# Redesigning a Minibinder Against a DUF4325 Domain-Containing Protein

The target is a DUF4325 domain-containing protein from Betaproteobacteria.

Target sequence: MTTVMLAERAVGGRLLGSRPSAHAIRDLIEATLQAGDQVVLDFAGTDVTQSFIDELVGVLVLERGEDVLQSLVFRNCSPDTQTILHFVVSDRLDQLSQSRPVH

Starting binder: MLEEVRELKERLRKIREESEELEASEIKSELEEIFKELGKISGVDSRRTKRYARHVREIPDNVSKKTYLQILDYVLKYVEEIEEKLEQ

Both the structures and the shifts in binding described here are a structure prediction model's own judgement of each variant's interface; none of them is measured.

## Tyrosine 52 to lysine

Tyr52 sits on the binder's third helix, where it touches the target's Phe87 and Asp91 and hydrogen-bonds to Asp91. This variant puts lysine there.

It seems that tyrosine 52 to lysine, placed in the starting design, is highly favorable to binding. It becomes the best design so far. Lys52 still touches both residues, but now forms a salt bridge with Asp91. Pairing a positive charge with that acid is a plausible reason for the gain.

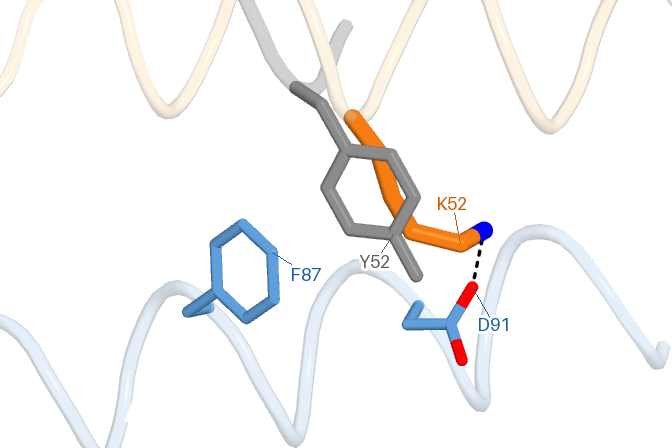
Tyrosine 52 to lysine, with the old side chain in gray, the new one in orange and the target's Phe87 and Asp91 in blue. Here and below, any dashes link polar atoms that lie close in one sampled model; the description keeps to bonds found in a majority of the models.

## Serine 64 to threonine, isoleucine 71 to valine

Ser64, in the loop before the fourth helix, hydrogen-bonds to the target's Asp80 through both its backbone and its side chain. Ile71, on the fourth helix, rests against Phe87. This variant changes them to threonine and valine.

The pair is likely a large setback, so the best design so far stays as it was. Thr64 keeps both hydrogen bonds and adds contact with Asp80, while Val71 still meets Phe87. Valine's smaller side chain may fill the space less well, but the two changes are not separated here.

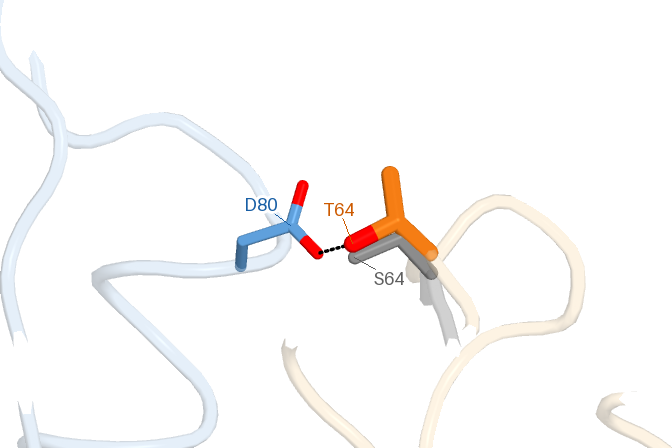
Serine 64 to threonine, beside the target's Asp80.

## Isoleucine 15 to valine

Ile15 lies on the first helix and has no steady contact with the target. The change trims it to valine, another greasy residue.

The valine 15 variant binds the target about equally, probably, and the best design so far is kept. Val15 makes no steady contact either, which fits a small change away from the interface.

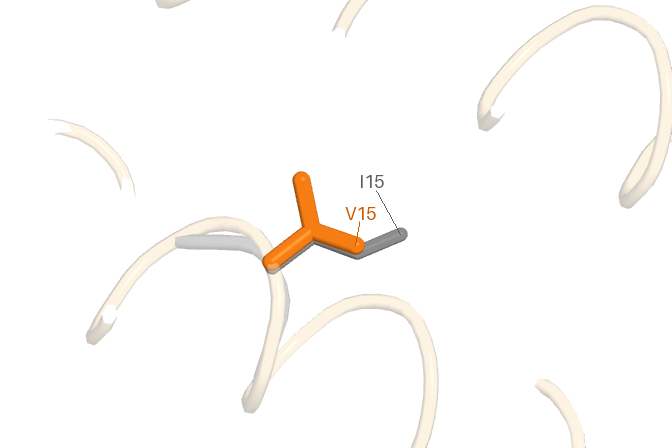
Isoleucine 15 to valine, with no target residue close enough to be drawn.

## Histidine 55 to arginine, aspartate 73 to asparagine

His55, on the third helix, touches the target's His86 and Phe87. Asp73, on the fourth, touches Gln50. Here they become arginine and asparagine.

Together, these changes appear to impair binding to the target badly, and they are not carried forward. Arg55 gains a salt bridge with Asp94 and touches Phe87 and Ser90, yet Asn73 has no steady contact. Lys52 also loses Phe87. The lost contacts may outweigh the new salt bridge, though neither change is tested alone.

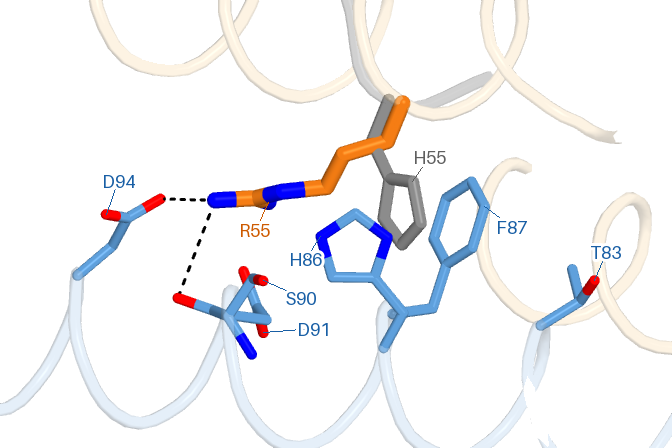
Histidine 55 to arginine, near the target's Phe87, Ser90 and Asp94.

## Lysine 77 to arginine

Lys77, near the end of the fourth helix, forms a salt bridge with the target's Asp54 and hydrogen-bonds to Gln50. It also lies close to two like charges, Arg19 and Arg92. The change keeps the positive charge but makes the side chain bulkier.

It seems that lysine 77 to arginine, placed in the best design so far, is strongly unfavorable to binding. That design stays as it was. Arg77 keeps Gln50 and remains near Arg19, but the salt bridge with Asp54 is gone. Repulsion that is no longer offset by this pairing is a likely cause.

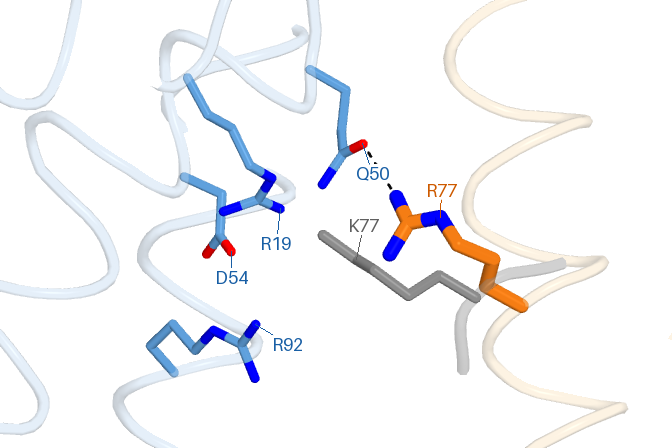
Lysine 77 to arginine, among the target's Arg19, Gln50, Asp54 and Arg92.

## Arginine 51 to tyrosine, proline 60 to glutamine, serine 64 to alanine

Arg51, on the third helix, forms a salt bridge with the target's Asp94. Pro60, in the loop, only grazes Thr83, and Ser64 makes its two hydrogen bonds to Asp80. All three change at once.

This combination is likely a large setback, and the best design so far stands. Tyr51 finds no steady contact, Gln60 merely brushes Pro79 and Gln82, and Ala64 keeps only the backbone hydrogen bond. Losing polar and charged partners probably hurts, but the share of each change is unknown.

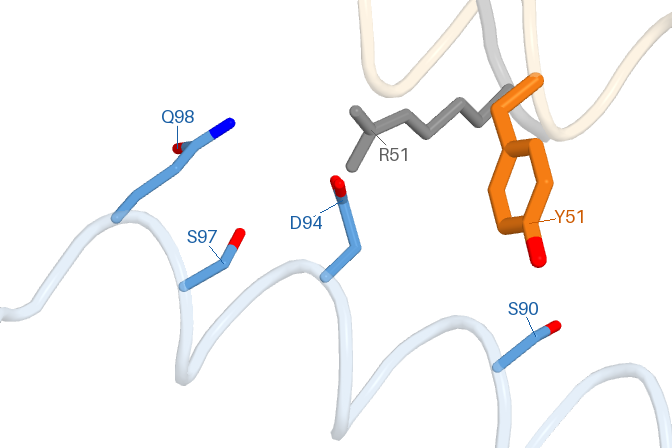
Arginine 51 to tyrosine, near the target's Ser90, Asp94, Ser97 and Gln98.

## Histidine 55 to arginine, serine 64 to threonine, glutamine 70 to asparagine

Two changes seen earlier return with new company. His55 touches the target's His86 and Phe87, and Ser64 hydrogen-bonds to Asp80. Gln70, on the fourth helix, touches Thr49, Gln50 and Ile84, and its side chain hydrogen-bonds to the backbone of Gln50.

The triple variant binds the target better, probably, and becomes the best design so far. Arg55 pairs with Asp94, Thr64 adds contact with Asp80, and the shorter Asn70 keeps every contact of the glutamine. The added salt bridge is one likely contributor, though the three changes are not told apart.

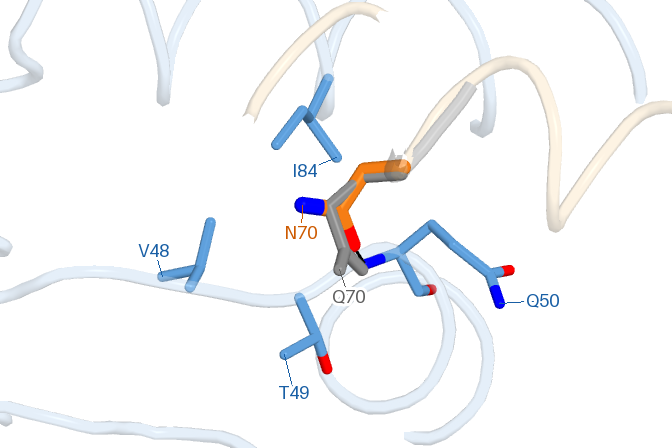
Glutamine 70 to asparagine, beside the target's Thr49, Gln50 and Ile84.

## Arginine 48 to glutamate, lysine 52 to arginine, glutamate 81 to serine

Arg48, on the third helix, forms a salt bridge with the target's Asp91 and hydrogen-bonds to Gln95. Lys52 also pairs with Asp91 and touches Phe87. Glu81, on the fourth helix, has no steady contact.

These changes together appear to impair binding to the target severely, and none is kept. Glu48 retains only a marginal approach to Gln98. Arg52 holds its salt bridge but leaves Phe87, and Ser81 touches nothing steadily. Reversing the charge at 48, near an acid, is the likeliest culprit, though not an isolated one.

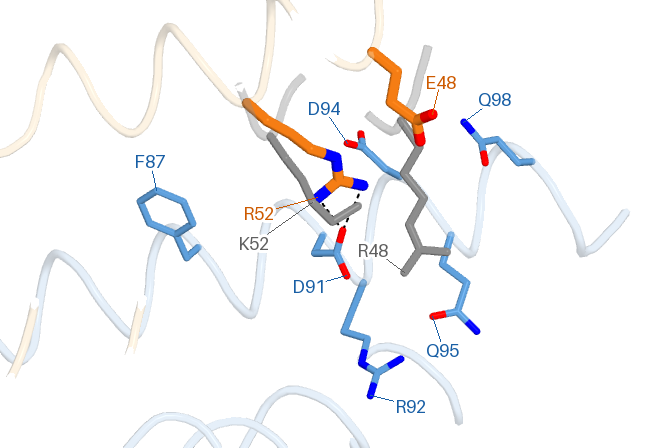
Arginine 48 to glutamate and lysine 52 to arginine, near the target's Phe87, Asp91 and Gln95.

## Lysine 52 to methionine, lysine 77 to methionine

Both lysines now give way to an uncharged, flexible side chain. Lys52 touches the target's Phe87 and pairs with Asp91. Lys77 pairs with Asp54 and hydrogen-bonds to Gln50, close to Arg19 and Arg92.

It seems that this pair of changes, placed in the best design so far, is favorable to binding. The variant takes over as the best. Met52 still touches Phe87 and Asp91, while Met77 only skims Arg19, Asp54 and Arg92. Removing a positive charge from beside two arginines may repay the lost salt bridges, but the changes come as a pair.

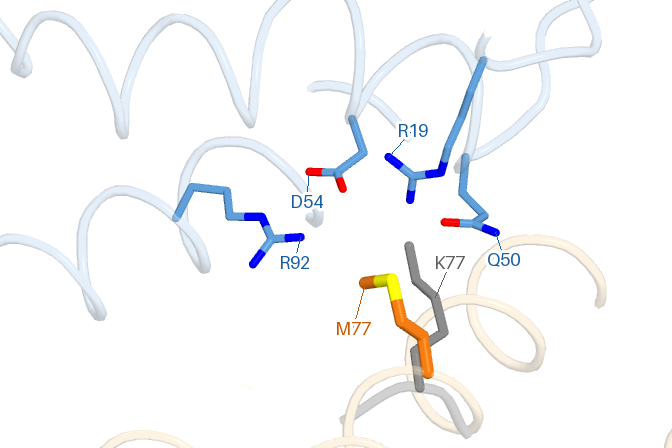
Lysine 77 to methionine, near the target's Arg19, Gln50, Asp54 and Arg92.

## Glutamate 81 to lysine

Glu81, late in the fourth helix, comes only marginally near the target's Gln95. The change reverses its charge.

Glutamate 81 to lysine is likely a wash, and the best design so far is unchanged. Lys81 has no steady contact, so its charge probably has little to act on.

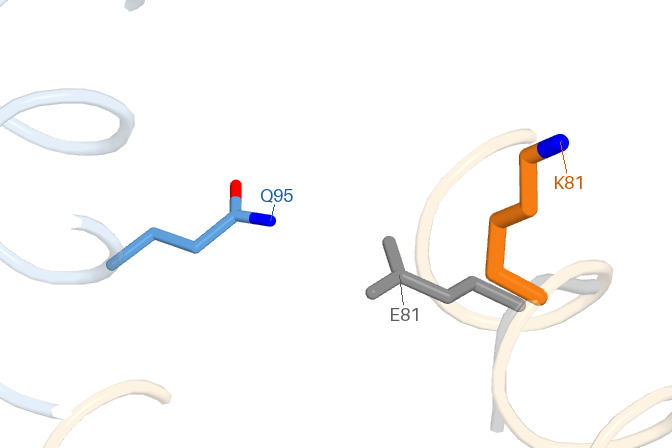
Glutamate 81 to lysine, with the target's Gln95.

## Arginine 51 to glutamate, arginine 55 to phenylalanine, tyrosine 74 to arginine

Arg51 and Arg55 both form salt bridges with the target's Asp94. Tyr74, on the fourth helix, touches Gln50, Phe87, Val88 and Asp91, with hydrogen bonds to Asp91 and Arg92.

The triple variant binds the target about equally, probably, and is not carried forward. Glu51 barely reaches Asp94, and Phe55 turns to Thr83, His86 and Phe87. Arg74 gains salt bridges with Asp54 and Asp91, and the binder's Arg47 picks up one with Asp94. New charge pairs may roughly balance the lost ones.

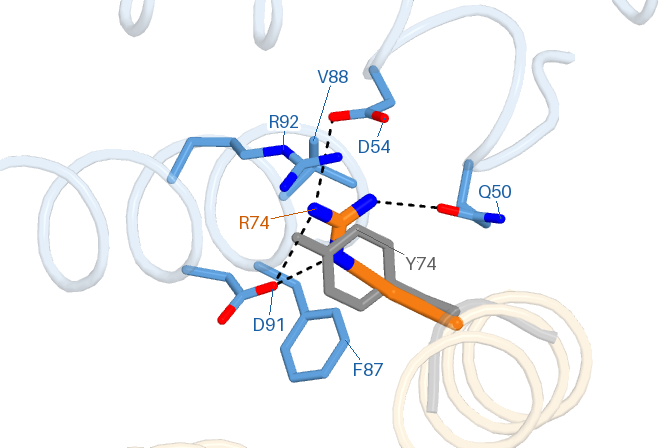
Tyrosine 74 to arginine, among the target's Gln50, Asp54, Phe87 and Asp91.

## Valine 63 to isoleucine

Val63, in the loop, touches the target's Pro79, Asp80 and Thr83. Isoleucine is slightly larger and just as greasy.

Valine 63 to isoleucine appears to have no real effect on binding to the target, so the best design so far remains. Ile63 touches the same three residues, which suits so mild a change.

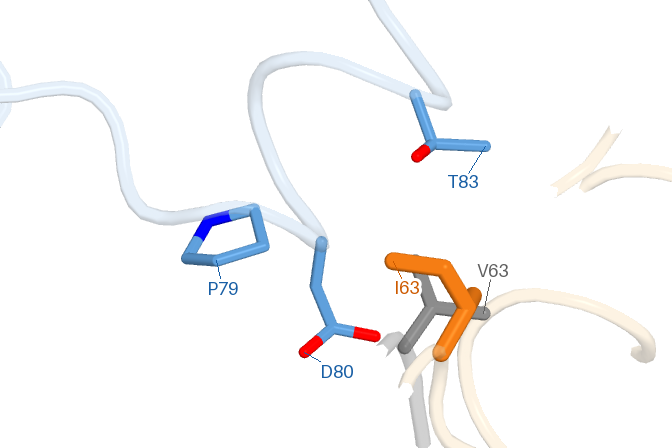
Valine 63 to isoleucine, beside the target's Pro79, Asp80 and Thr83.

## Arginine 47 to lysine

Arg47, at the start of the third helix, hydrogen-bonds to the target's Ser97. Lysine keeps the charge.

It seems that arginine 47 to lysine, placed in the best design so far, is inconsequential for binding, and that design is retained. Lys47 gives up Ser97 and only nears Gln98. The hydrogen bond therefore probably contributes little.

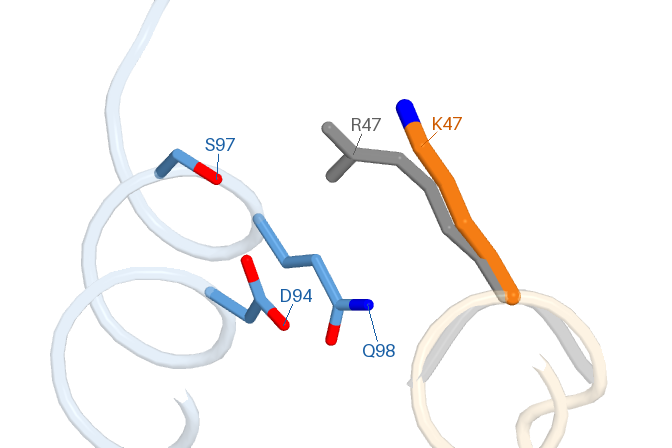
Arginine 47 to lysine, near the target's Asp94, Ser97 and Gln98.

## Aspartate 45 to alanine

Asp45, in the loop before the third helix, hydrogen-bonds to the target's Gln98. Alanine cannot replace that bond with its side chain.

Aspartate 45 to alanine is likely a wash, and the best design so far does not change. Ala45 has no steady contact, which suggests that this hydrogen bond, too, matters little.

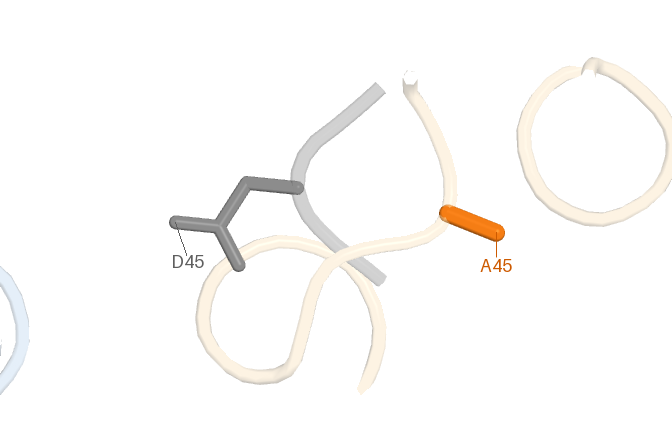
Aspartate 45 to alanine, with the old binder laid onto the new pose and no target residue close enough to be drawn.

## Arginine 47 to glutamine, methionine 52 to glutamate, threonine 67 to leucine

Arg47 hydrogen-bonds to the target's Ser97, and Met52 touches Phe87 and Asp91. Thr67, on the fourth helix, hydrogen-bonds to Asp80 and touches Thr83.

This variant binds the target much worse, probably, and is set aside. The model is too unsure of how it docks for any new contacts to be read. A negative charge at 52, facing Asp91, is a plausible part of the problem, but the changes are not separated.

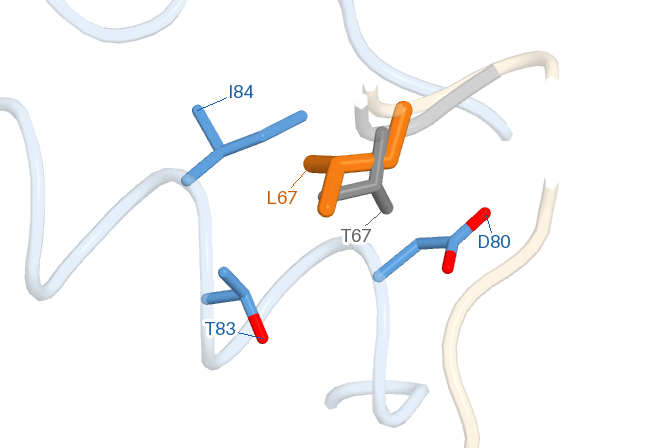
Threonine 67 to leucine, near the target's Asp80, Thr83 and Ile84.

## Arginine 51 to leucine, arginine 55 to proline, tyrosine 74 to phenylalanine

Arg51 and Arg55 again start with their salt bridges to the target's Asp94, and Tyr74 with its hydrogen bonds to Asp91 and Arg92.

Together, these changes appear to impair binding to the target heavily, and the best design so far stays in place. Leu51 still touches Asp94 and Pro55 touches His86 and Phe87, but both salt bridges are gone. Phe74 keeps its neighbors without the hydrogen bonds. Proline also tends to disrupt helices, so several causes are possible.

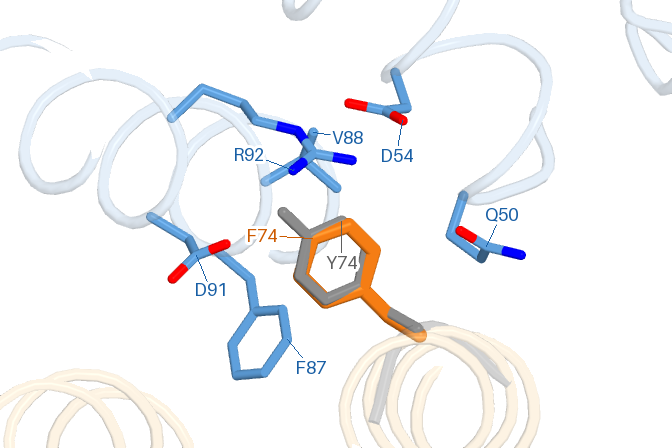
Tyrosine 74 to phenylalanine, among the target's Gln50, Phe87, Asp91 and Arg92.

## The best design overall

The best design is the one that introduces methionine at 52 and 77. Relative to the start, it also carries arginine 55, threonine 64 and asparagine 70, and its predicted binding is far better.

Final binder: MLEEVRELKERLRKIREESEELEASEIKSELEEIFKELGKISGVDSRRTKRMARRVREIPDNVTKKTYLNILDYVLMYVEEIEEKLEQ

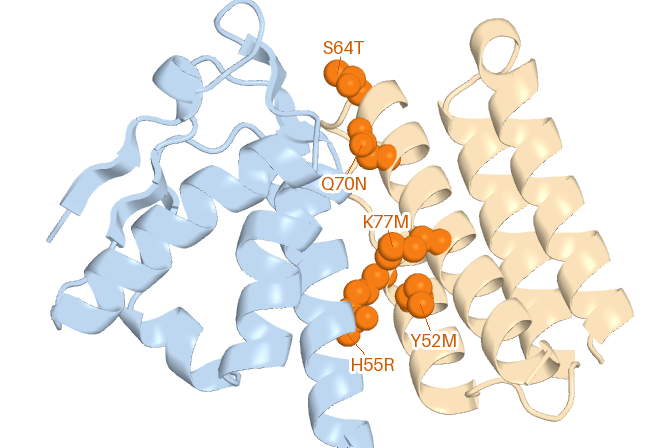
The whole final complex, with the target in pale blue, the binder in pale orange and the side chains that differ from the start as orange spheres.

## What this target wants from a binder

The predictions favor a third helix that lies along the target's Phe87 and meets its acids, Asp91 and Asp94. Position 48 suits arginine, which pairs with Asp91; glutamate there appears only in a much weaker combination. Position 52 favors a slim, flexible side chain touching Phe87 and Asp91. Lysine alone outdoes tyrosine, and methionine does well alongside methionine 77, so a charge at 52 is not essential.

Arginines at 51 and 55 can pair with Asp94. Their value depends on context, since one combination replaces both without apparent loss.

Around the target's Asp80, small hydroxyl side chains at 64 and 67 fit well. On the fourth helix, asparagine at 70 holds the backbone of Gln50, isoleucine at 71 meets Phe87, and tyrosine at 74 joins greasy contact with hydrogen bonds. Arginine at 74 is tolerated in one combination.

At 77, near Arg19 and Arg92, uncharged methionine looks promising, while arginine alone is predicted to be costly. It also seems wise to avoid negative charge facing Asp91 and proline within the third helix, although both warnings come from combined changes. Positions 15, 45, 63 and 81 tolerate the single changes tried, as does 47 with lysine, so they offer little leverage.